Student: The target is a bacterial SnoaL-like domain-containing protein.

Target sequence: MGSYAENDALGRRLHGALVAGDWSAIRAILAYDAQWTLPGDNRISGVVKGADAIVQRIQDIAAYGVRFDLTDILLSRTDMALAVHNTAERDGVMLDERLATICRVQGDKITSIETFLSDVDNMNAFFI

Starting binder: SKKEDAEEILEMFEDSYEFKKERVLEENKDESEDDKKKALFELENEYDEKFEKLLEIVRNILK

The two are predicted to dock like this:
């Protein structure tokens, strides 16, 4: 169980690594058996299991050219969530999503990730 | 459930605001009362703006 300050720092590490494309840094903060649930019905949606699979999905998303703008870190005693504004343009299709990605934290590792979106239809249209 | 997911996000948002208020007060503990109030007011304005954007997510959850 982390503190609010520790979870805030963990969220900033995660986002910083994401923007930098530092996949090994992202891998380092995930529990081996972590899972990530993404809504929608598209190429990147659904549940992925395992830290390596999570990192692969993040790489797949980044390959679409997404800009990940951190707008806030949300906190509880045990969890952290990234509030992010994702934008991209690809083949004339625009991505413009706000999302909250809740990360369950145990010790210094993320064990579970669940993402909530402002516009699932936009996600489905963009990630083809 | 969708209601539970929305409530969790909103509770986390409120908890983080309270934590940030505590952090602002600690970071400014040696400042004047007026400067402390100014720092808290600036945080409140940021919080109001962030809340409106968070509601876009909450509305979609509950849709």
């Amino acid at each position: 169980m982390g503190s609010y300050a520790e979870n805030d720092a963990l969220g900033r590490r995660l986002h910083g690594a994401l923007v930098a494309g530092d996949w090994s840094a992202i891998r380092a903060i995930l529990a081996y058996d972590a899972q990530w649930t993404l809504p929608g019905d598209n190429r990147i949606s659904g549940v992925v299991k395992g830290a390596d699979a999570i990192v692969q999905r993040i790489q797949d998303i980044a390959a679409y050219g997404v800009r990940f703008d951190l707008t806030d870190i949300l906190l509880s005693r045990t969890d952290m969530a990234l509030a992010v504004h994702n934008t991209a343009e690809r083949d004339g299709v625009m991505l413009d999503e706000r999302l909250a990605t809740i990360c369950r934290v145990q010790g210094d590792k993320i064990t579970s990730i669940e993402t909530f979106l402002s516009d699932v239809d936009n996600m489905n249209a963009f990630f083809i | 459930s969708k209601k539970e997911d929305a409530e969790e996000i909103l509770e986390m948002f409120e908890d983080s605001y309270e934590f940030k208020k505590e952090r602002v007060l600690e970071e400014n503990k040696d400042e004047s009362e007026d400067d402390k109030k100014k720092a808290l007011f600036e945080l409140e304005n940021e919080y109001d703006e962030k809340f409106e954007k968070l509601l876009e997510i909450v509305r979609n959850i509950l849709k």

All structures and binding changes here are computed, not measured.

In the binder's second helix, K53 lies against target R98, and I57 touches target R98, L99, A100, F116 and S118. Is K53D+I57V an improvement?

Tutor: Yes, a predicted improvement, so it becomes the parent sequence. D53 forms a salt bridge with target R98, while V57 keeps R98, L99 and F116. Replacing repulsion with attraction probably helps, though neither mutation is tested alone.

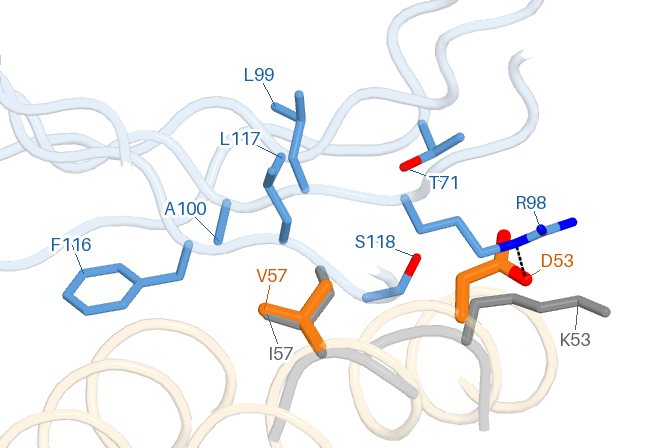
K53D+I57V near target R98, L99 and F116, with old side chains gray, new ones orange and target residues blue. Dashes in these pictures mark polar contacts in a single prediction; the description keeps to bonds found in a majority of the models.

Student: D15, in the binder's first helix, hydrogen-bonds to target Y4. Does D15N bind better or worse than the parent sequence?

Tutor: Better; predicted binding improves, and D15N is carried forward. N15 rests against target Y4 and L75 and hydrogen-bonds to the L75 backbone. Unlike aspartate, its amide can donate a hydrogen bond, which may explain the gain.

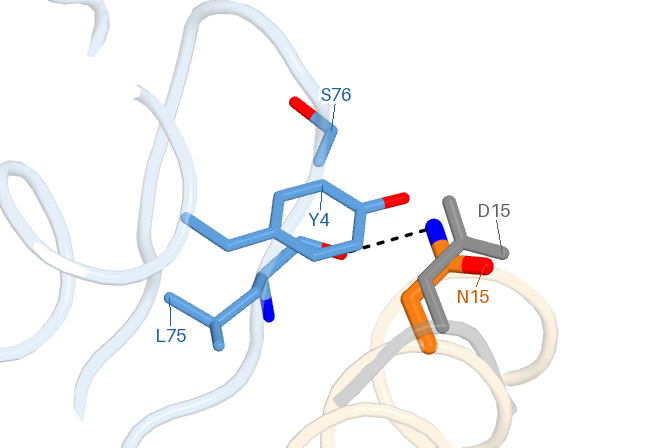
D15N beside target Y4, L75 and S76.

Student: Binder E11 only grazes target L75. What is your verdict on E11D?

Tutor: Neutral; computed binding is flat. The shorter acid is just as peripheral, so the parent sequence stays.

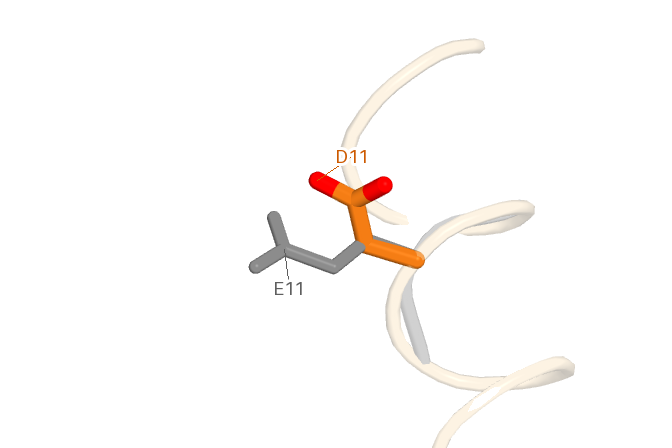
E11D, with no target residue close enough to draw.

Student: Binder F19 sits against target Y4, A5, D8 and L75. Does F19Y improve things?

Tutor: No, it is predicted to be on par. Tyrosine keeps the same partners, and its hydroxyl apparently adds little.

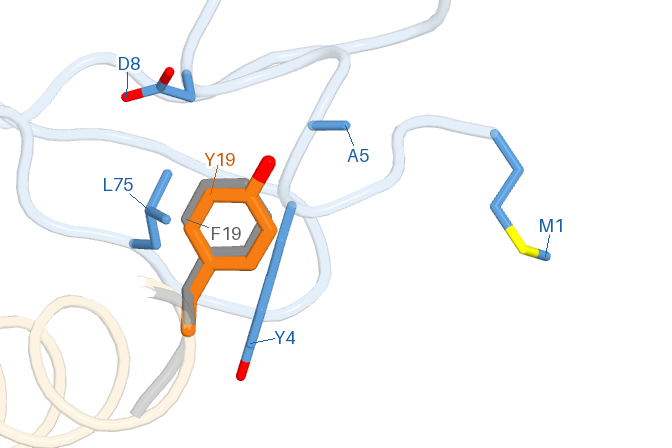
F19Y among target Y4, A5, D8 and L75.

Student: Binder K20 is near the like charge of target R12, and binder I61 touches target F116. Would K20L+I61M be worth ordering?

Tutor: Predicted binding drops sharply. L20 has no lasting target contact, M61 still meets F116, and binder S16 loses a hydrogen bond to target D72. Methionine may fit less well, but either mutation could be responsible.

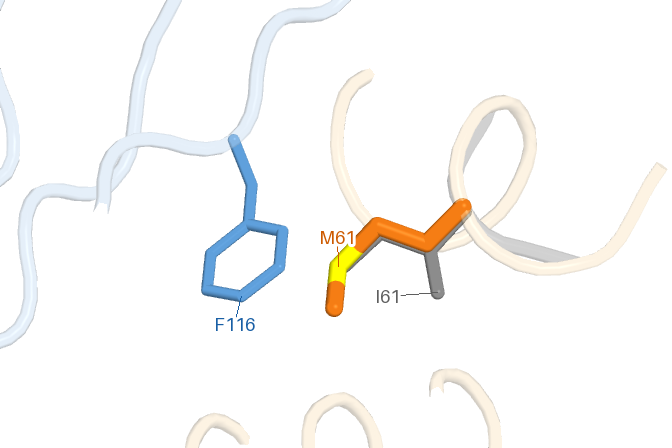
I61M beside target F116.

Student: Binder I9 also leans on target F116. How do you judge I9S?

Tutor: Strongly unfavourable in the prediction, with no reliable bound arrangement emerging. A small polar serine probably cannot replace isoleucine's hydrophobic cover for that ring.

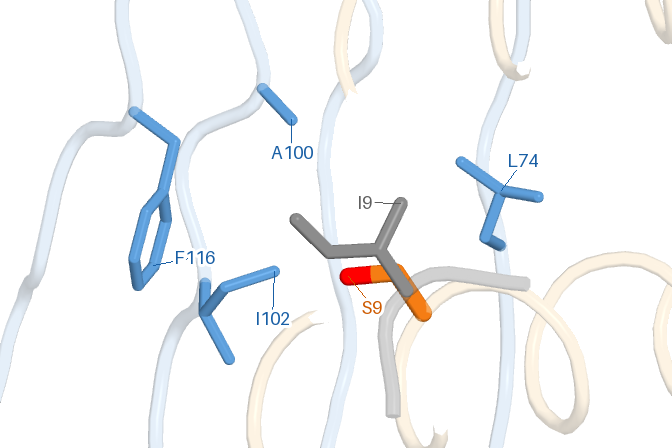
I9S near target L74, A100, I102 and F116.

Student: Binder F13 rests on target L74. Is F13E a step forward?

Tutor: No, a predicted step backward. E13 still reaches L74, but a charge is likely a poor partner for leucine. Binder N15 also loses its packing against target L75.

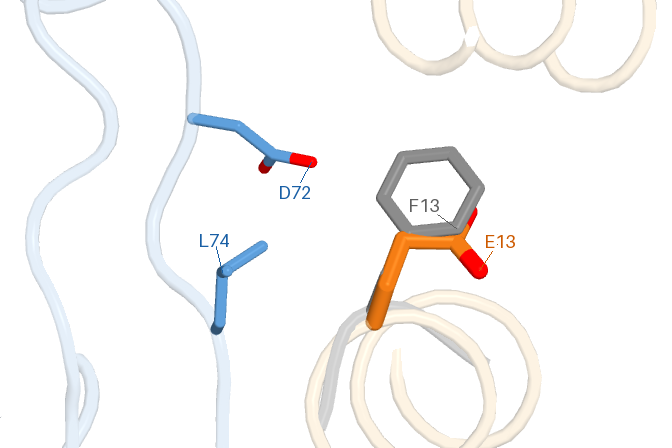
F13E beside target D72 and L74.

Student: Binder M12 touches target L74, L75, S76, D79, M80 and A81, with a backbone hydrogen bond to L75. Binder E56 forms a salt bridge with target R98. Better or worse with M12V+E56M?

Tutor: Much worse, as modelled. V12 reaches only L74, M56 touches target R98 and S118 without the salt bridge, and binder N15 loses its contacts. Lost reach and lost charge pairing could both contribute.

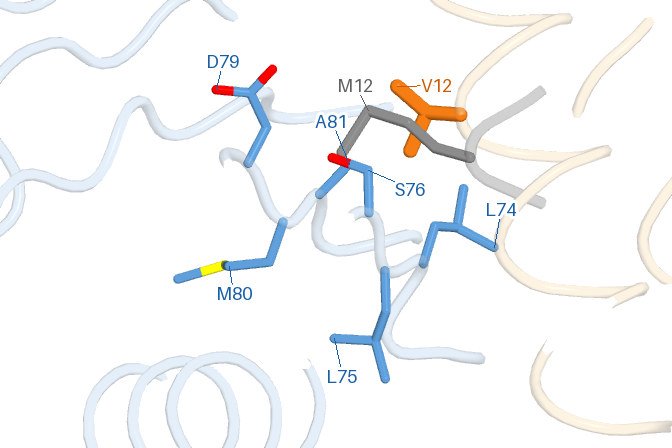
M12V near target L74, L75, M80 and A81.

Student: Back to binder I61, against target F116. What is the verdict on I61W?

Tutor: Unfavourable; computed binding falls steeply. W61 touches target P39 as well as F116, but binder N60 and S16 lose hydrogen bonds to the target. The bulky ring may push the binder out of position.

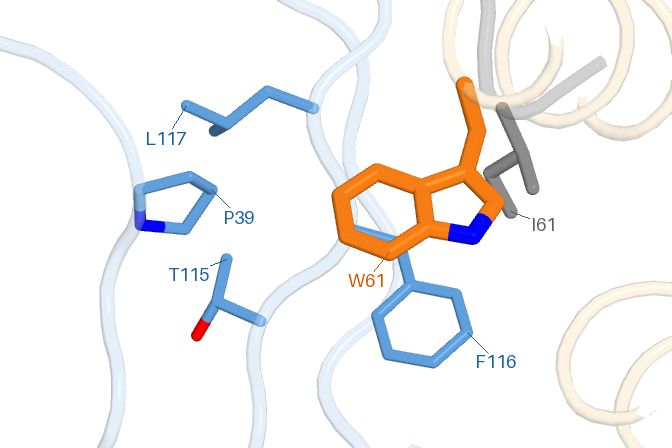
I61W near target P39, F116 and L117.

Student: Binder F19 lies on target Y4, A5, D8 and L75, while binder E22 has no consistent contact. Is F19Y+E22L an improvement?

Tutor: No, it is expected to match the parent sequence. Y19 again keeps those partners, and L22 finds none.

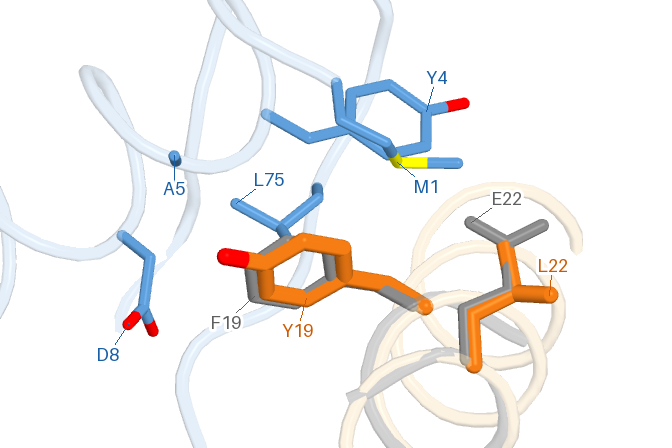
F19Y+E22L near target M1, Y4, A5, D8 and L75.

Student: Binder R23 skims target D8. Binder N60 touches target L117 and S118 and hydrogen-bonds to the L117 backbone. Does R23K+N60F bind better or worse?

Tutor: Neither; predicted binding is about the same. K23 makes no steady contact. F60 loses the hydrogen bond but covers target L117, S118 and V120, which may compensate.

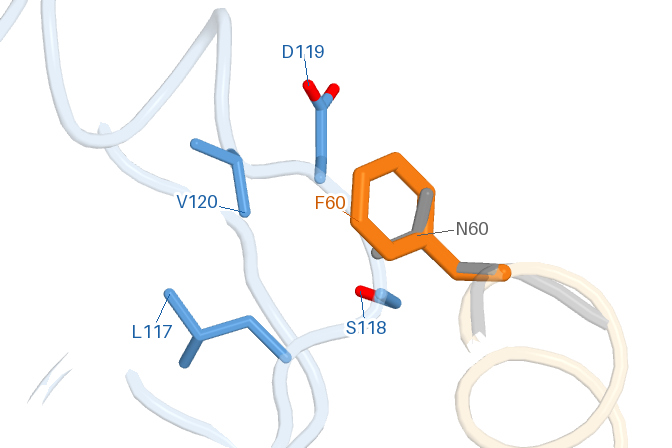
N60F beside target L117, S118 and V120.

Student: And your verdict on N60L, replacing that same hydrogen-bonding asparagine?

Tutor: Very unfavourable for predicted binding. L60 touches only target S118. It seems to give up the hydrogen bond without gaining phenylalanine's broader packing.

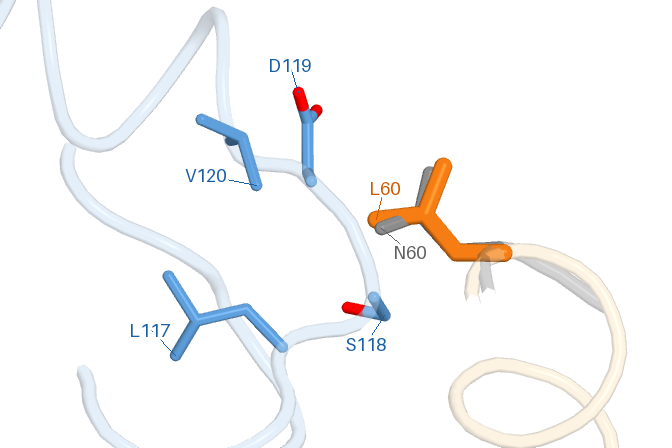
N60L near target L117, S118 and V120.

Student: Binder E22 has no regular partner on the target. Does E22D improve on the parent sequence?

Tutor: No, the two are predicted to be level. D22 makes no lasting contact either, so its length probably matters little.

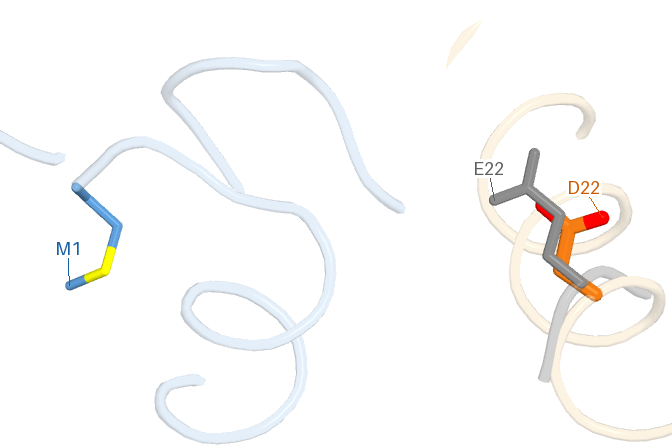
E22D near target M1.

Student: Binder S16 hydrogen-bonds to target D72 and touches target L75. Is S16A better or worse?

Tutor: Better; modelled binding improves, and this design becomes the parent sequence. A16 keeps L75, and binder I9 gains target A100. Alanine favors helices and suits a leucine neighbour, which may outweigh the lost hydrogen bond.

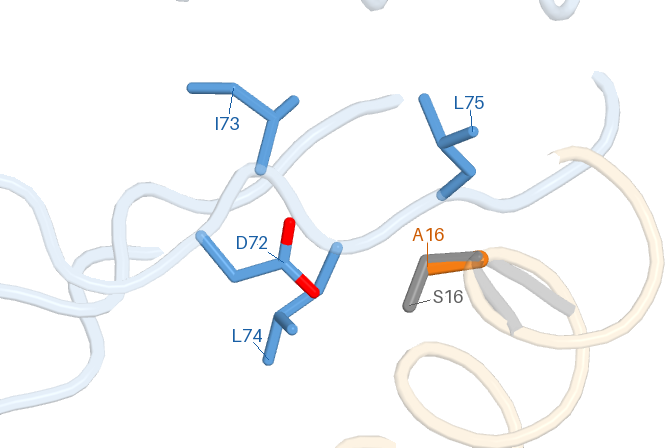
S16A beside target D72, L74 and L75.

Student: Binder F19 now touches target M1, Y4, A5, D8 and L75. What verdict would you give F19A?

Tutor: Unfavourable; predicted binding goes down. A19 retains only Y4. Since tyrosine is tolerated, a large ring is probably what covers this patch.

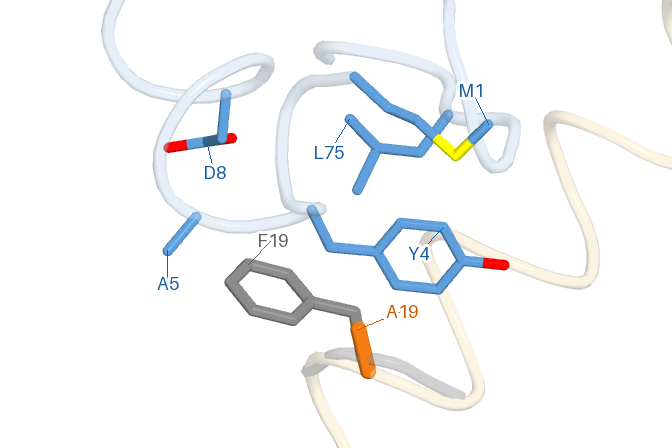
F19A near target M1, Y4, A5, D8 and L75.

Student: Binder E8 forms a salt bridge with target R104 but sits near acidic target D79. Is E8Y an improvement?

Tutor: No, it is computed to be on par. Y8 hydrogen-bonds to target S76 and D79 and touches I102, perhaps offsetting the lost salt bridge.

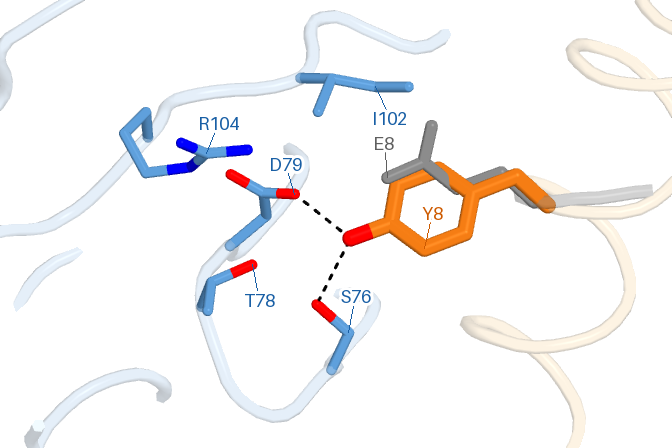
E8Y among target S76, D79, I102 and R104.

Student: Binder M12 spans target L74, L75, S76, M80 and A81, and binder A16 touches L75. Does M12Q+A16V bind better or worse?

Tutor: Far worse in the prediction, and the binder docks differently. Q12 now meets target P39 and F116, and V16 meets F116. A polar residue at 12 or crowding at 16 might spoil the original fit; this design cannot separate them.

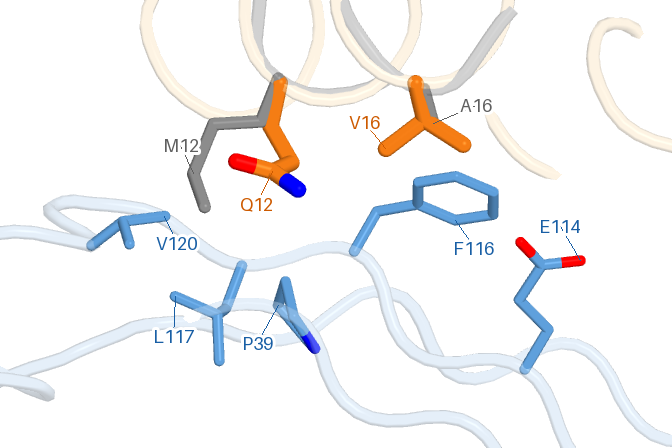
M12Q+A16V near target P39 and F116, with the old binder laid onto the new pose.

Student: Returning to binder E8, between target D79 and R104, how do you rate E8Q?

Tutor: Neutral; expected binding is flat. Q8 touches target I102. Removing the charge ends both an attraction and a repulsion, which may cancel.

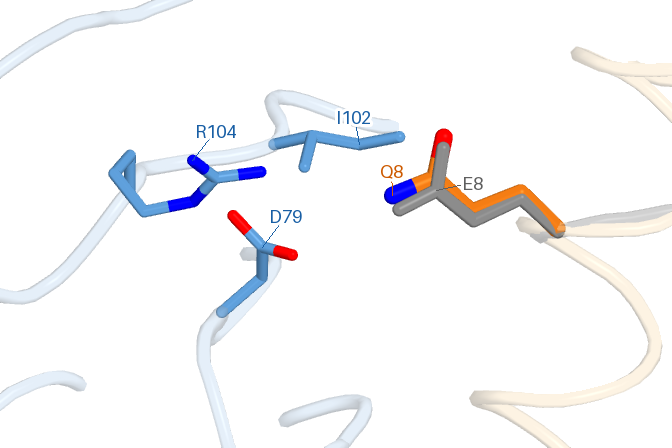
E8Q near target D79, I102 and R104.

Student: Which design is best overall?

Tutor: The one carrying D15N+S16A+K53D+I57V, predicted to bind far better than the start, with a confidently modelled interface.

Its sequence: SKKEDAEEILEMFENAYEFKKERVLEENKDESEDDKKKALFELENEYDEKFEDLLEVVRNILK

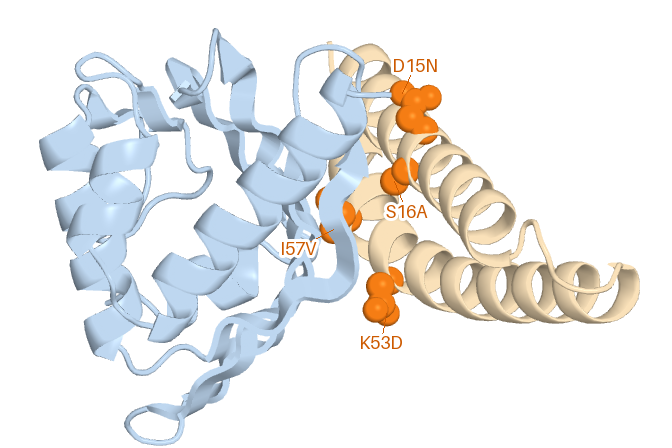
The final complex, with the target pale blue, the binder pale orange and side chains that differ from the start as orange spheres.

Student: What does this target want from a binder?

Tutor: The predictions favor a well-fitted hydrophobic centre: binder I9 and I61 against target F116, F13 against target L74, and an aromatic ring at 19 over target Y4, A5 and L75. Binder M12 also looks central, though it only changes alongside other mutations.

Around that centre, they favor small alanine at binder 16, asparagine at 15 for the target L75 backbone, and acids at 53 and 56 facing target R98, with valine at 57. The evidence for those last three comes from paired mutations. Binder 60 suits asparagine, or possibly phenylalanine, while 8, 11 and 22 tolerate the changes tried.

They argue against serine at binder 9, an acid at 13, alanine at 19, leucine at 60 and tryptophan at 61.